Changing a minibinder against a DUF4240 domain-containing protein

The target, a DUF4240 domain-containing protein: MFKRFFQKQNSNKISKVDYWKKWELYELFDDLHKSEAIINNIKNNDEAFINFKNDFIEELYEIEGDNVADFTRIWEWFKSAKEWEWFCGEEGSELRTNIFRITDKWKRNQDFINGTKVSLNAEVGVVIEKKSDDDNYGQIRWDTDKEYDTEDWRGLFGSFLSSGGEIISQDYQFRFINDDGTMKKSSN

The starting binder, 63 residues long: SVPISPELAAEIQRIILRKDGTEDEKVDELAEAIGKAPLTKGEYHIVLDEATAALILVLRANR

The binder meets the target mainly through its third helix. Binder His45 and Ile46 lie against target Arg101, and binder Asp49 pairs with target Lys105. Further along, the helix covers target Leu156 and Trp153, and binder Arg60 and Arg63 reach an acidic patch formed by target Glu123, Asp149 and Glu151.

All structures and binding outcomes here are computed predictions, not measurements. Each round alters the template, meaning the best design so far.

Problem 1. Do I56K, R60L and R63K undermine what the template already does well?

Solution. Yes, predicted binding is far worse. In the template, binder Ile56 rests on target Trp153, and both arginines form salt bridges with the acidic patch. The variant has no reliable modelled placement, so its contacts are unknown. Putting charge at a hydrophobic contact while removing it from a salt bridge is plausibly costly, but the effects cannot be separated.

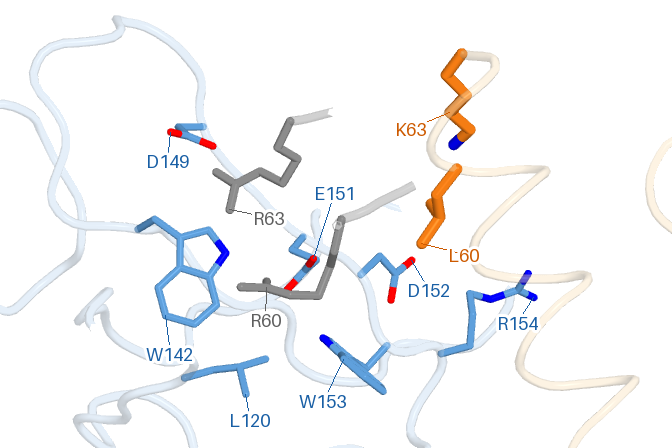
R60L and R63K laid onto the template's pose, with old side chains gray, new ones orange, and target residues, including Asp149, Glu151 and Trp153, blue. These views use one predicted model apiece and draw its polar contacts as dashes; the text follows the consensus of the predictions, so the two can differ.

Problem 2. Is the binder worse after I46Q than the template is?

Solution. No, it is predicted to bind far better. Binder Ile46 presses against target Arg101, whereas glutamine only grazes that residue and target Thr97. A polar amide may suit this charged neighborhood better than a branched hydrocarbon. Elsewhere, binder Glu23 gains a salt bridge to target Arg154, while binder Thr40 and Thr52 lose some packing, so the benefit may be partly indirect. I46Q joins the template.

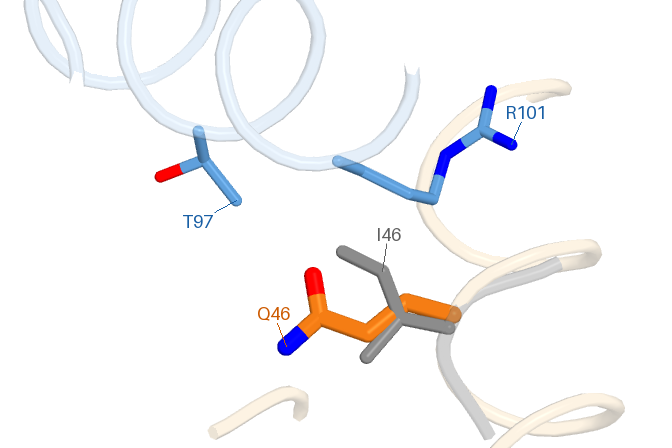
I46Q beside target Thr97 and Arg101.

Problem 3. If the binder carried L57P, R60K and R63K, would its predicted binding get stronger?

Solution. No, it would be expected to weaken greatly. Binder Leu57 normally sits against target Trp153, with the arginines engaging the acidic patch, and no dependable complex emerges for the variant. The lysines preserve charge, but proline lacks the backbone hydrogen that a helix needs. That makes L57P a reasonable suspect, though an unproven one.

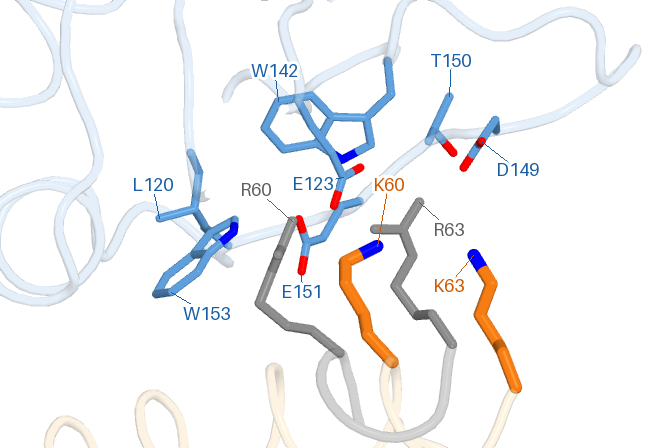
R60K and R63K laid onto the template's pose, near target Glu123, Asp149 and Glu151.

Problem 4. Is D20S harmful or helpful to the complex?

Solution. Neither; it is predicted to be roughly neutral. Binder position 20 lies in a loop, where neither aspartate nor serine keeps a lasting contact with the target, which probably explains the indifference. The template keeps Asp20.

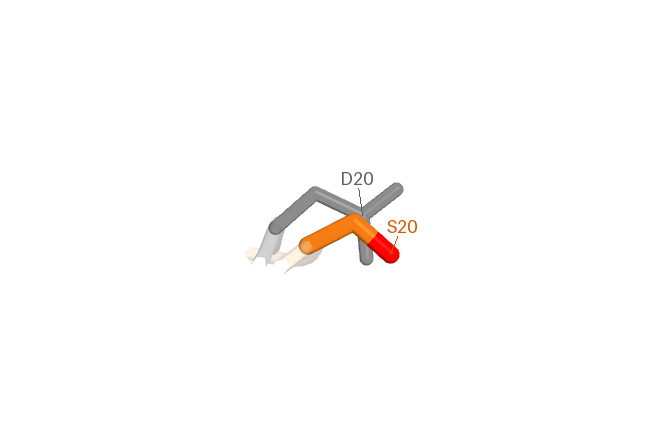
D20S, with no target residue near enough to draw.

Problem 5. Do E23Q, I56F and R60Y undercut the template's hold on the target?

Solution. Yes, in the prediction they do so severely. In the template, binder Glu23 pairs with target Arg154, binder Ile56 touches target Trp153, and binder Arg60 bridges target Glu123 and Glu151. The variant cannot be placed with confidence. Lost charge pairing or added aromatic bulk could each be responsible.

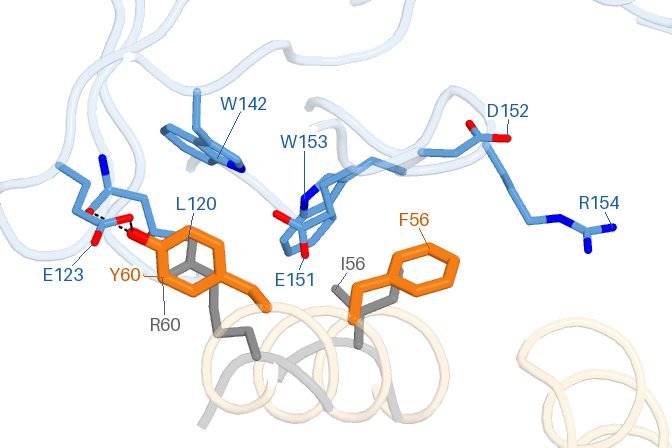
R60Y and I56F with target Glu123, Glu151 and Trp153.

Problem 6. Does R60S leave a poorer binder than the template?

Solution. Yes, it is predicted to bind worse. Binder Arg60 lies along target Leu120 and forms salt bridges with target Glu123 and Glu151. Serine manages only a hydrogen bond to that Glu151, and new packing of binder Arg63 on target Trp142 does not make up the difference. This isolated change suggests that reach, positive charge or both matter here.

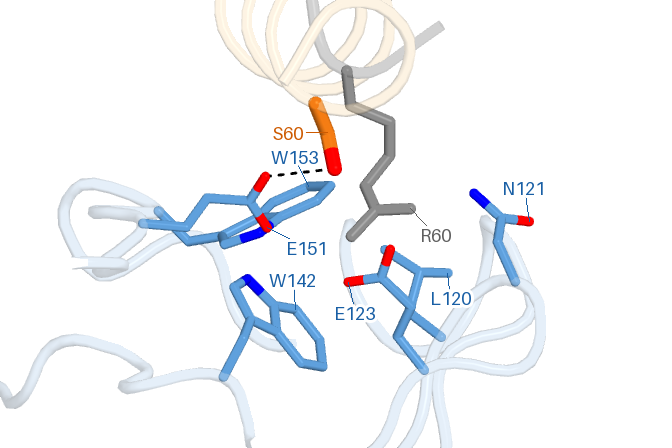
R60S near target Leu120, Glu123 and Glu151.

Problem 7. With D49M, would modelled binding get stronger?

Solution. No, it would weaken sharply in the model. Binder Asp49 rests on target Leu156; methionine keeps that contact and adds target Phe100. However, binder Leu57 loses its packing with target Trp153, and binder Lys41 comes close to the similarly charged target Arg101. Aspartate may be valuable because its surroundings are basic, as its pairing with target Lys105 in the starting design suggests. An extra hydrophobic contact need not improve the whole interface.

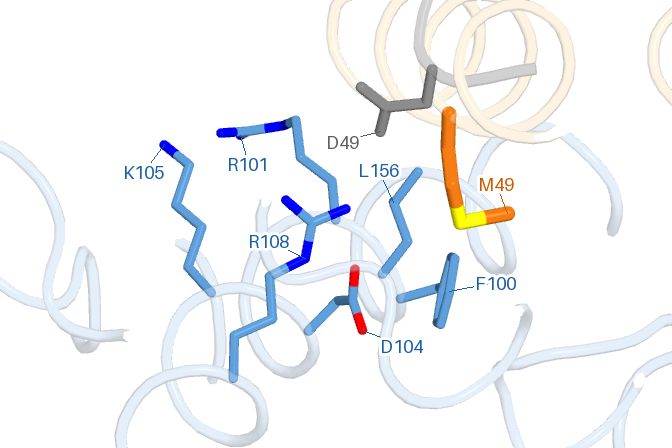
D49M among target Phe100, Arg101, Lys105 and Leu156.

Problem 8. Are E23Q and H45K together harmful or helpful?

Solution. Helpful, according to the prediction. Binder Lys45 keeps the histidine's packing against target Arg101 and adds a salt bridge to target Glu24. In the binder's second helix, Gln23 trades the glutamate's salt bridge with target Arg154 for a hydrogen bond to the backbone of target Asp152. The long lysine finding an acid is an attractive explanation, but neither change is tested alone. Both enter the template.

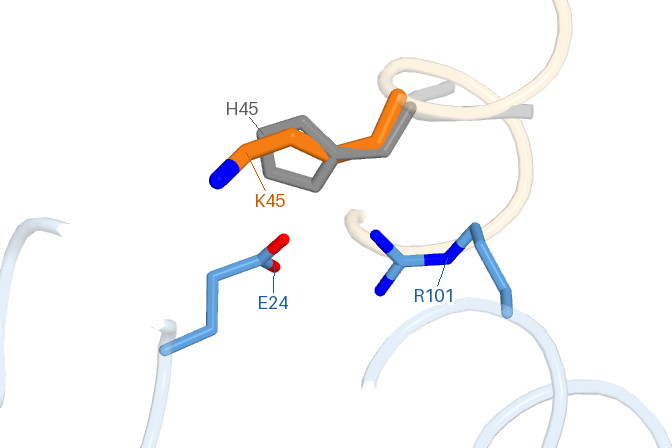
H45K with target Glu24 and Arg101.

Problem 9. Do V27M, D49A and R60M undermine the template's fit?

Solution. Yes, computed binding falls a long way. Beforehand, binder Val27 contacts target Arg154, binder Asp49 contacts target Leu156, and binder Arg60 pairs with the acidic patch. No trustworthy arrangement is found afterward. Positions 49 and 60 have each already suffered from an uncharged replacement, so either could contribute.

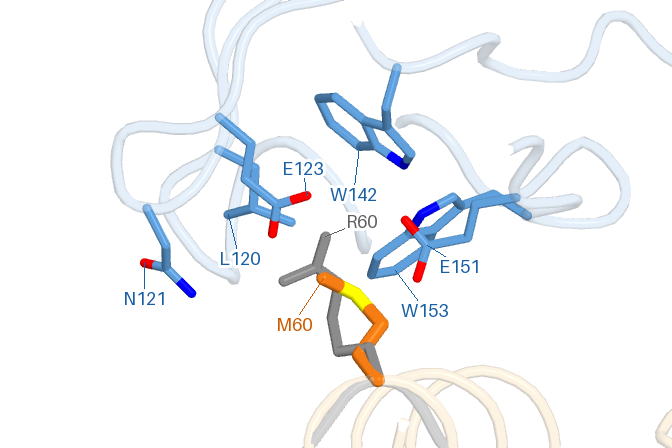
R60M laid onto the template's pose, near target Leu120, Glu123 and Glu151.

Problem 10. Is the binder worse after G42Q, L57F and R63H?

Solution. Yes, it is predicted to bind far worse. In the template, binder Gly42 skims target Glu27, Asn98 and Arg101, binder Leu57 meets target Trp153, and binder Arg63 pairs with target Glu123. The variant's position on the target is unresolved. Phenylalanine may crowd the tryptophan, and a mostly neutral histidine may fail to replace the salt bridge.

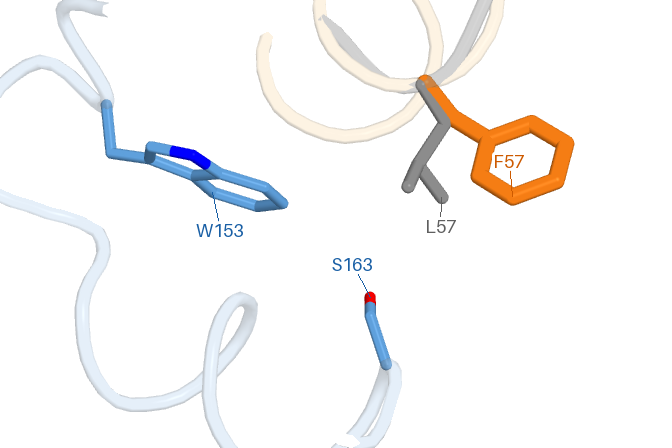
L57F laid onto the template's pose, beside target Trp153 and Ser163.

Problem 11. If the binder carried D24L, L57V and R60V, would it be expected to bind more strongly?

Solution. No, the expectation is much weaker binding. Hydrocarbon side chains cannot reproduce the salt bridges from binder Asp24 to target Arg154 or from binder Arg60 to target Glu123 and Glu151. Valine at 57 also has less reach toward target Trp153. With no convincing bound structure, these remain chemical inferences.

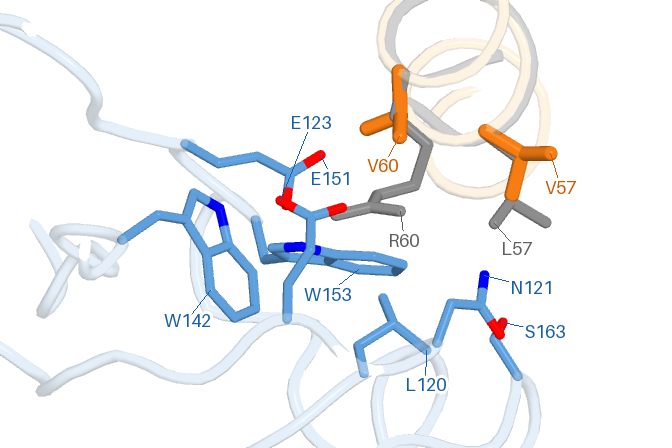
R60V and L57V laid onto the template's pose, near target Glu123, Glu151 and Trp153.

Problem 12. Are T52I, L57K and R63Q harmful or helpful to the complex?

Solution. Very harmful, in the prediction. The template sets binder Thr52 on target Leu156, binder Leu57 on target Trp153, and binder Arg63 against target Glu123. The new contacts cannot be modelled reliably. As in the first round, a hydrophobic position gains a charge while a salt bridge loses one, and either may be to blame.

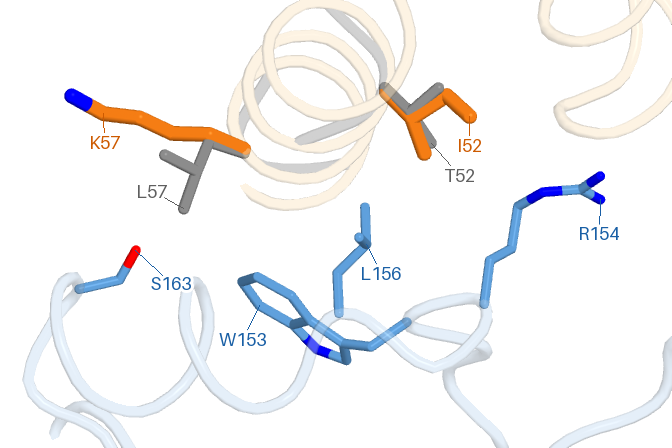
L57K and T52I laid onto the template's pose, near target Trp153 and Leu156.

Problem 13. Do E43K, Y44K and A53V undermine what the template does well?

Solution. No, they are predicted to build on it. Binder Ala53 only brushes target Leu156 and Ser159, while the larger valine packs against both, apparently filling spare room. Binder Lys43 comes lightly against target Glu94, where the glutamate has no stable contact, and position 44 has none before or after. Closer packing and more suitable charge could both help. All three changes pass into the template.

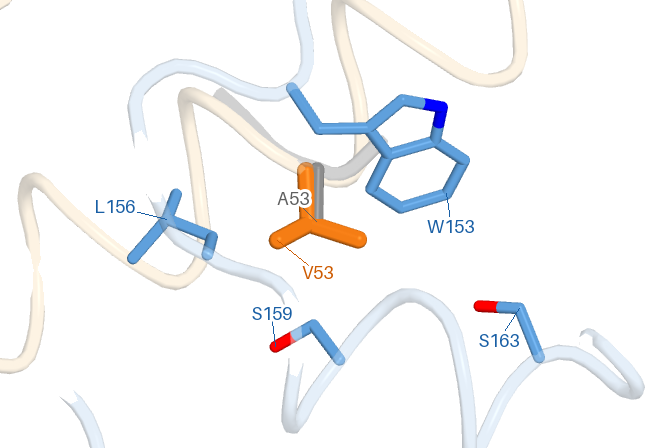
A53V with target Trp153, Leu156, Ser159 and Ser163.

Problem 14. Is the binder worse than the template after I56V and L57I?

Solution. No, it is predicted to bind about the same. Binder Val56 keeps the contact with target Trp153 and adds target Glu151. Binder Ile57 gives up the tryptophan and just grazes target Ser163, while binder Thr52 gains packing on target Arg154. Gains and losses may balance in these mild hydrophobic swaps. The template stays as it is.

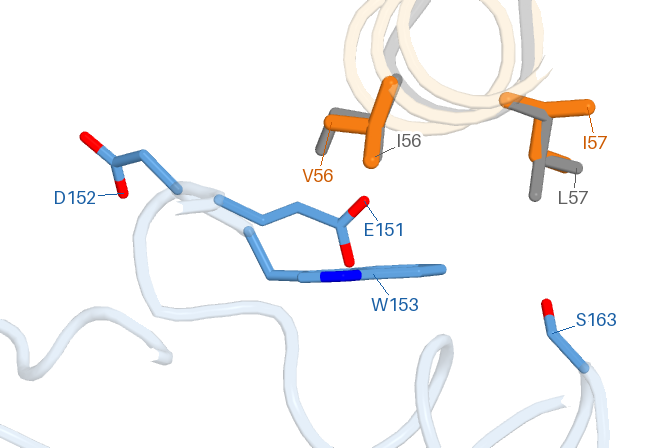
I56V and L57I near target Glu151, Trp153 and Ser163.

Problem 15. Would G42Q alone strengthen predicted binding?

Solution. No, it would stay about the same in the model. Where binder Gly42 makes only glancing contacts, glutamine lies against target Glu94 and Asn98 and hydrogen bonds to the backbone of the former. The added contacts bring no clear benefit, and the change is not kept. Its tolerance here does point toward L57F or R63H as the trouble in round 10.

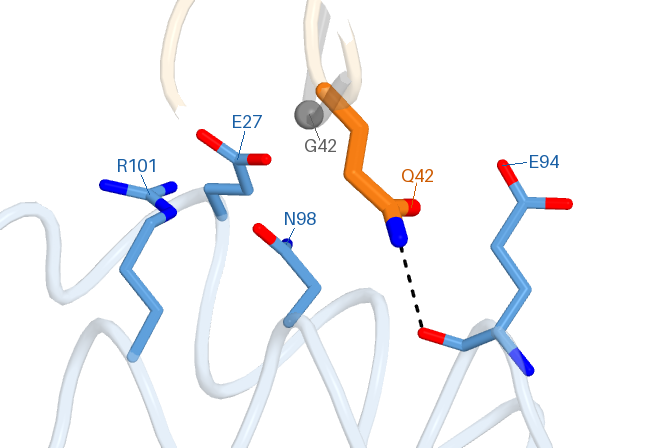
G42Q among target Glu27, Glu94, Asn98 and Arg101.

Problem 16. Do V27D, V53M and R60H harm or help the complex?

Solution. They are predicted to harm it. Binder Asp27 replaces packing on target Arg154 with a salt bridge, and binder Met53 keeps target Ser159 but loses target Leu156. Binder His60 fits against target Leu120 and Trp142, yet offers target Glu123 and Glu151 hydrogen bonds in place of salt bridges. The lost charge at 60 and lost packing at 53 are both plausible causes.

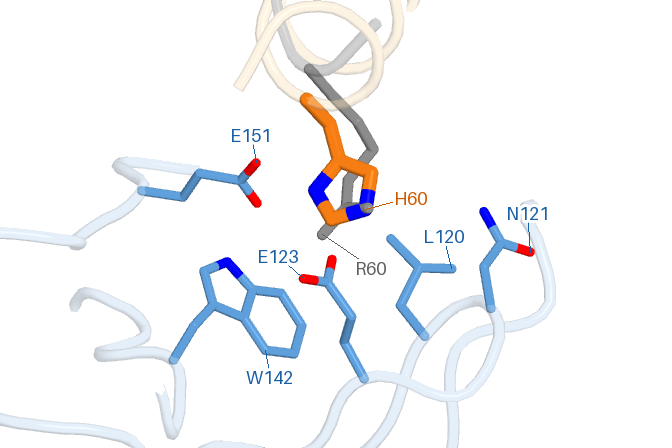
R60H with target Leu120, Glu123, Trp142 and Glu151.

Problem 17. Do K43E, I56M and R60M undercut the template?

Solution. Yes, modelled binding is far worse. Binder position 43 loses its faint contact with target Glu94, while binder Met56 still rests on target Trp153. Binder Met60 packs against target Leu120, Glu123, Trp142 and Glu151 and makes a backbone hydrogen bond with the last, but the salt bridges are gone. Covering acids without balancing their charge is probably costly, although the other changes may share the blame.

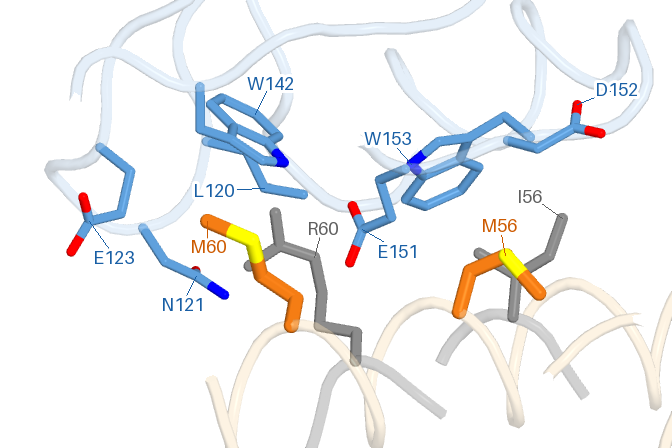
R60M and I56M near target Glu123, Trp142, Glu151 and Trp153.

Problem 18. Is the binder worse after R60K alone?

Solution. No, its predicted binding is about the same. Like arginine, binder Lys60 lies along target Leu120 and forms salt bridges with target Glu123 and Glu151. Set beside R60S, this suggests that a long, positive side chain matters more than arginine's particular shape. It also shifts suspicion in round 3 toward L57P or R63K. The template keeps Arg60.

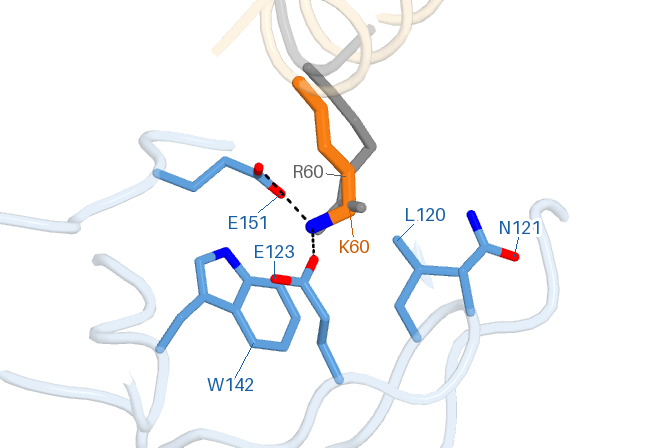
R60K with target Leu120, Glu123 and Glu151.

The best design overall comes from round 13. It carries E23Q, E43K, Y44K, H45K, I46Q and A53V, has a confidently modelled interface, and is predicted to bind far better than the starting binder.

Its sequence: SVPISPELAAEIQRIILRKDGTQDEKVDELAEAIGKAPLTKGKKKQVLDEATVALILVLRANR

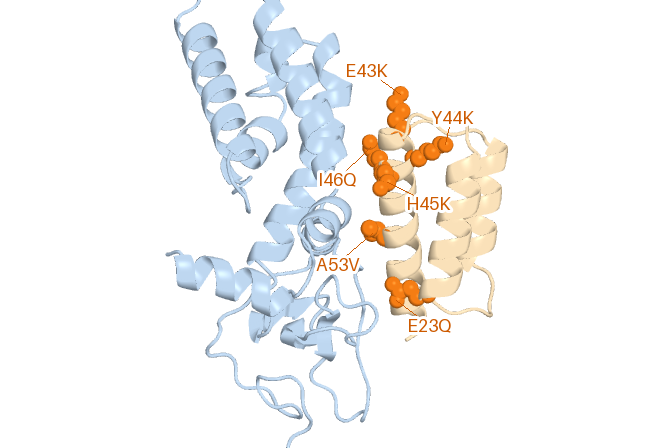
The whole final complex, with the target pale blue, the binder pale orange, and side chains that differ from the start as orange spheres.

Against this target, the predictions favor a helix with a hydrophobic middle and polar or charged ends. Near target Arg101, they favor glutamine over isoleucine at binder position 46, the only improvement traced to a single change. Binder Lys45, reaching target Glu24, is favored in company with binder Gln23. In the middle, they favor modest side chains: binder Asp49, Thr52 and Val53 around target Leu156, and aliphatic residues at binder positions 56 and 57 by target Trp153. From the second helix, binder Asp24 and Val27 engage target Arg154.

At the acidic patch, the predictions favor arginine or lysine at binder position 60, with binder Arg63 retained, although that residue is never changed alone. They argue against an uncharged residue at 60 and methionine at 49, even where these add packing. Less certainly, since the evidence comes from combined changes, they argue against lysine or an aromatic ring at 56 or 57, and against proline at 57.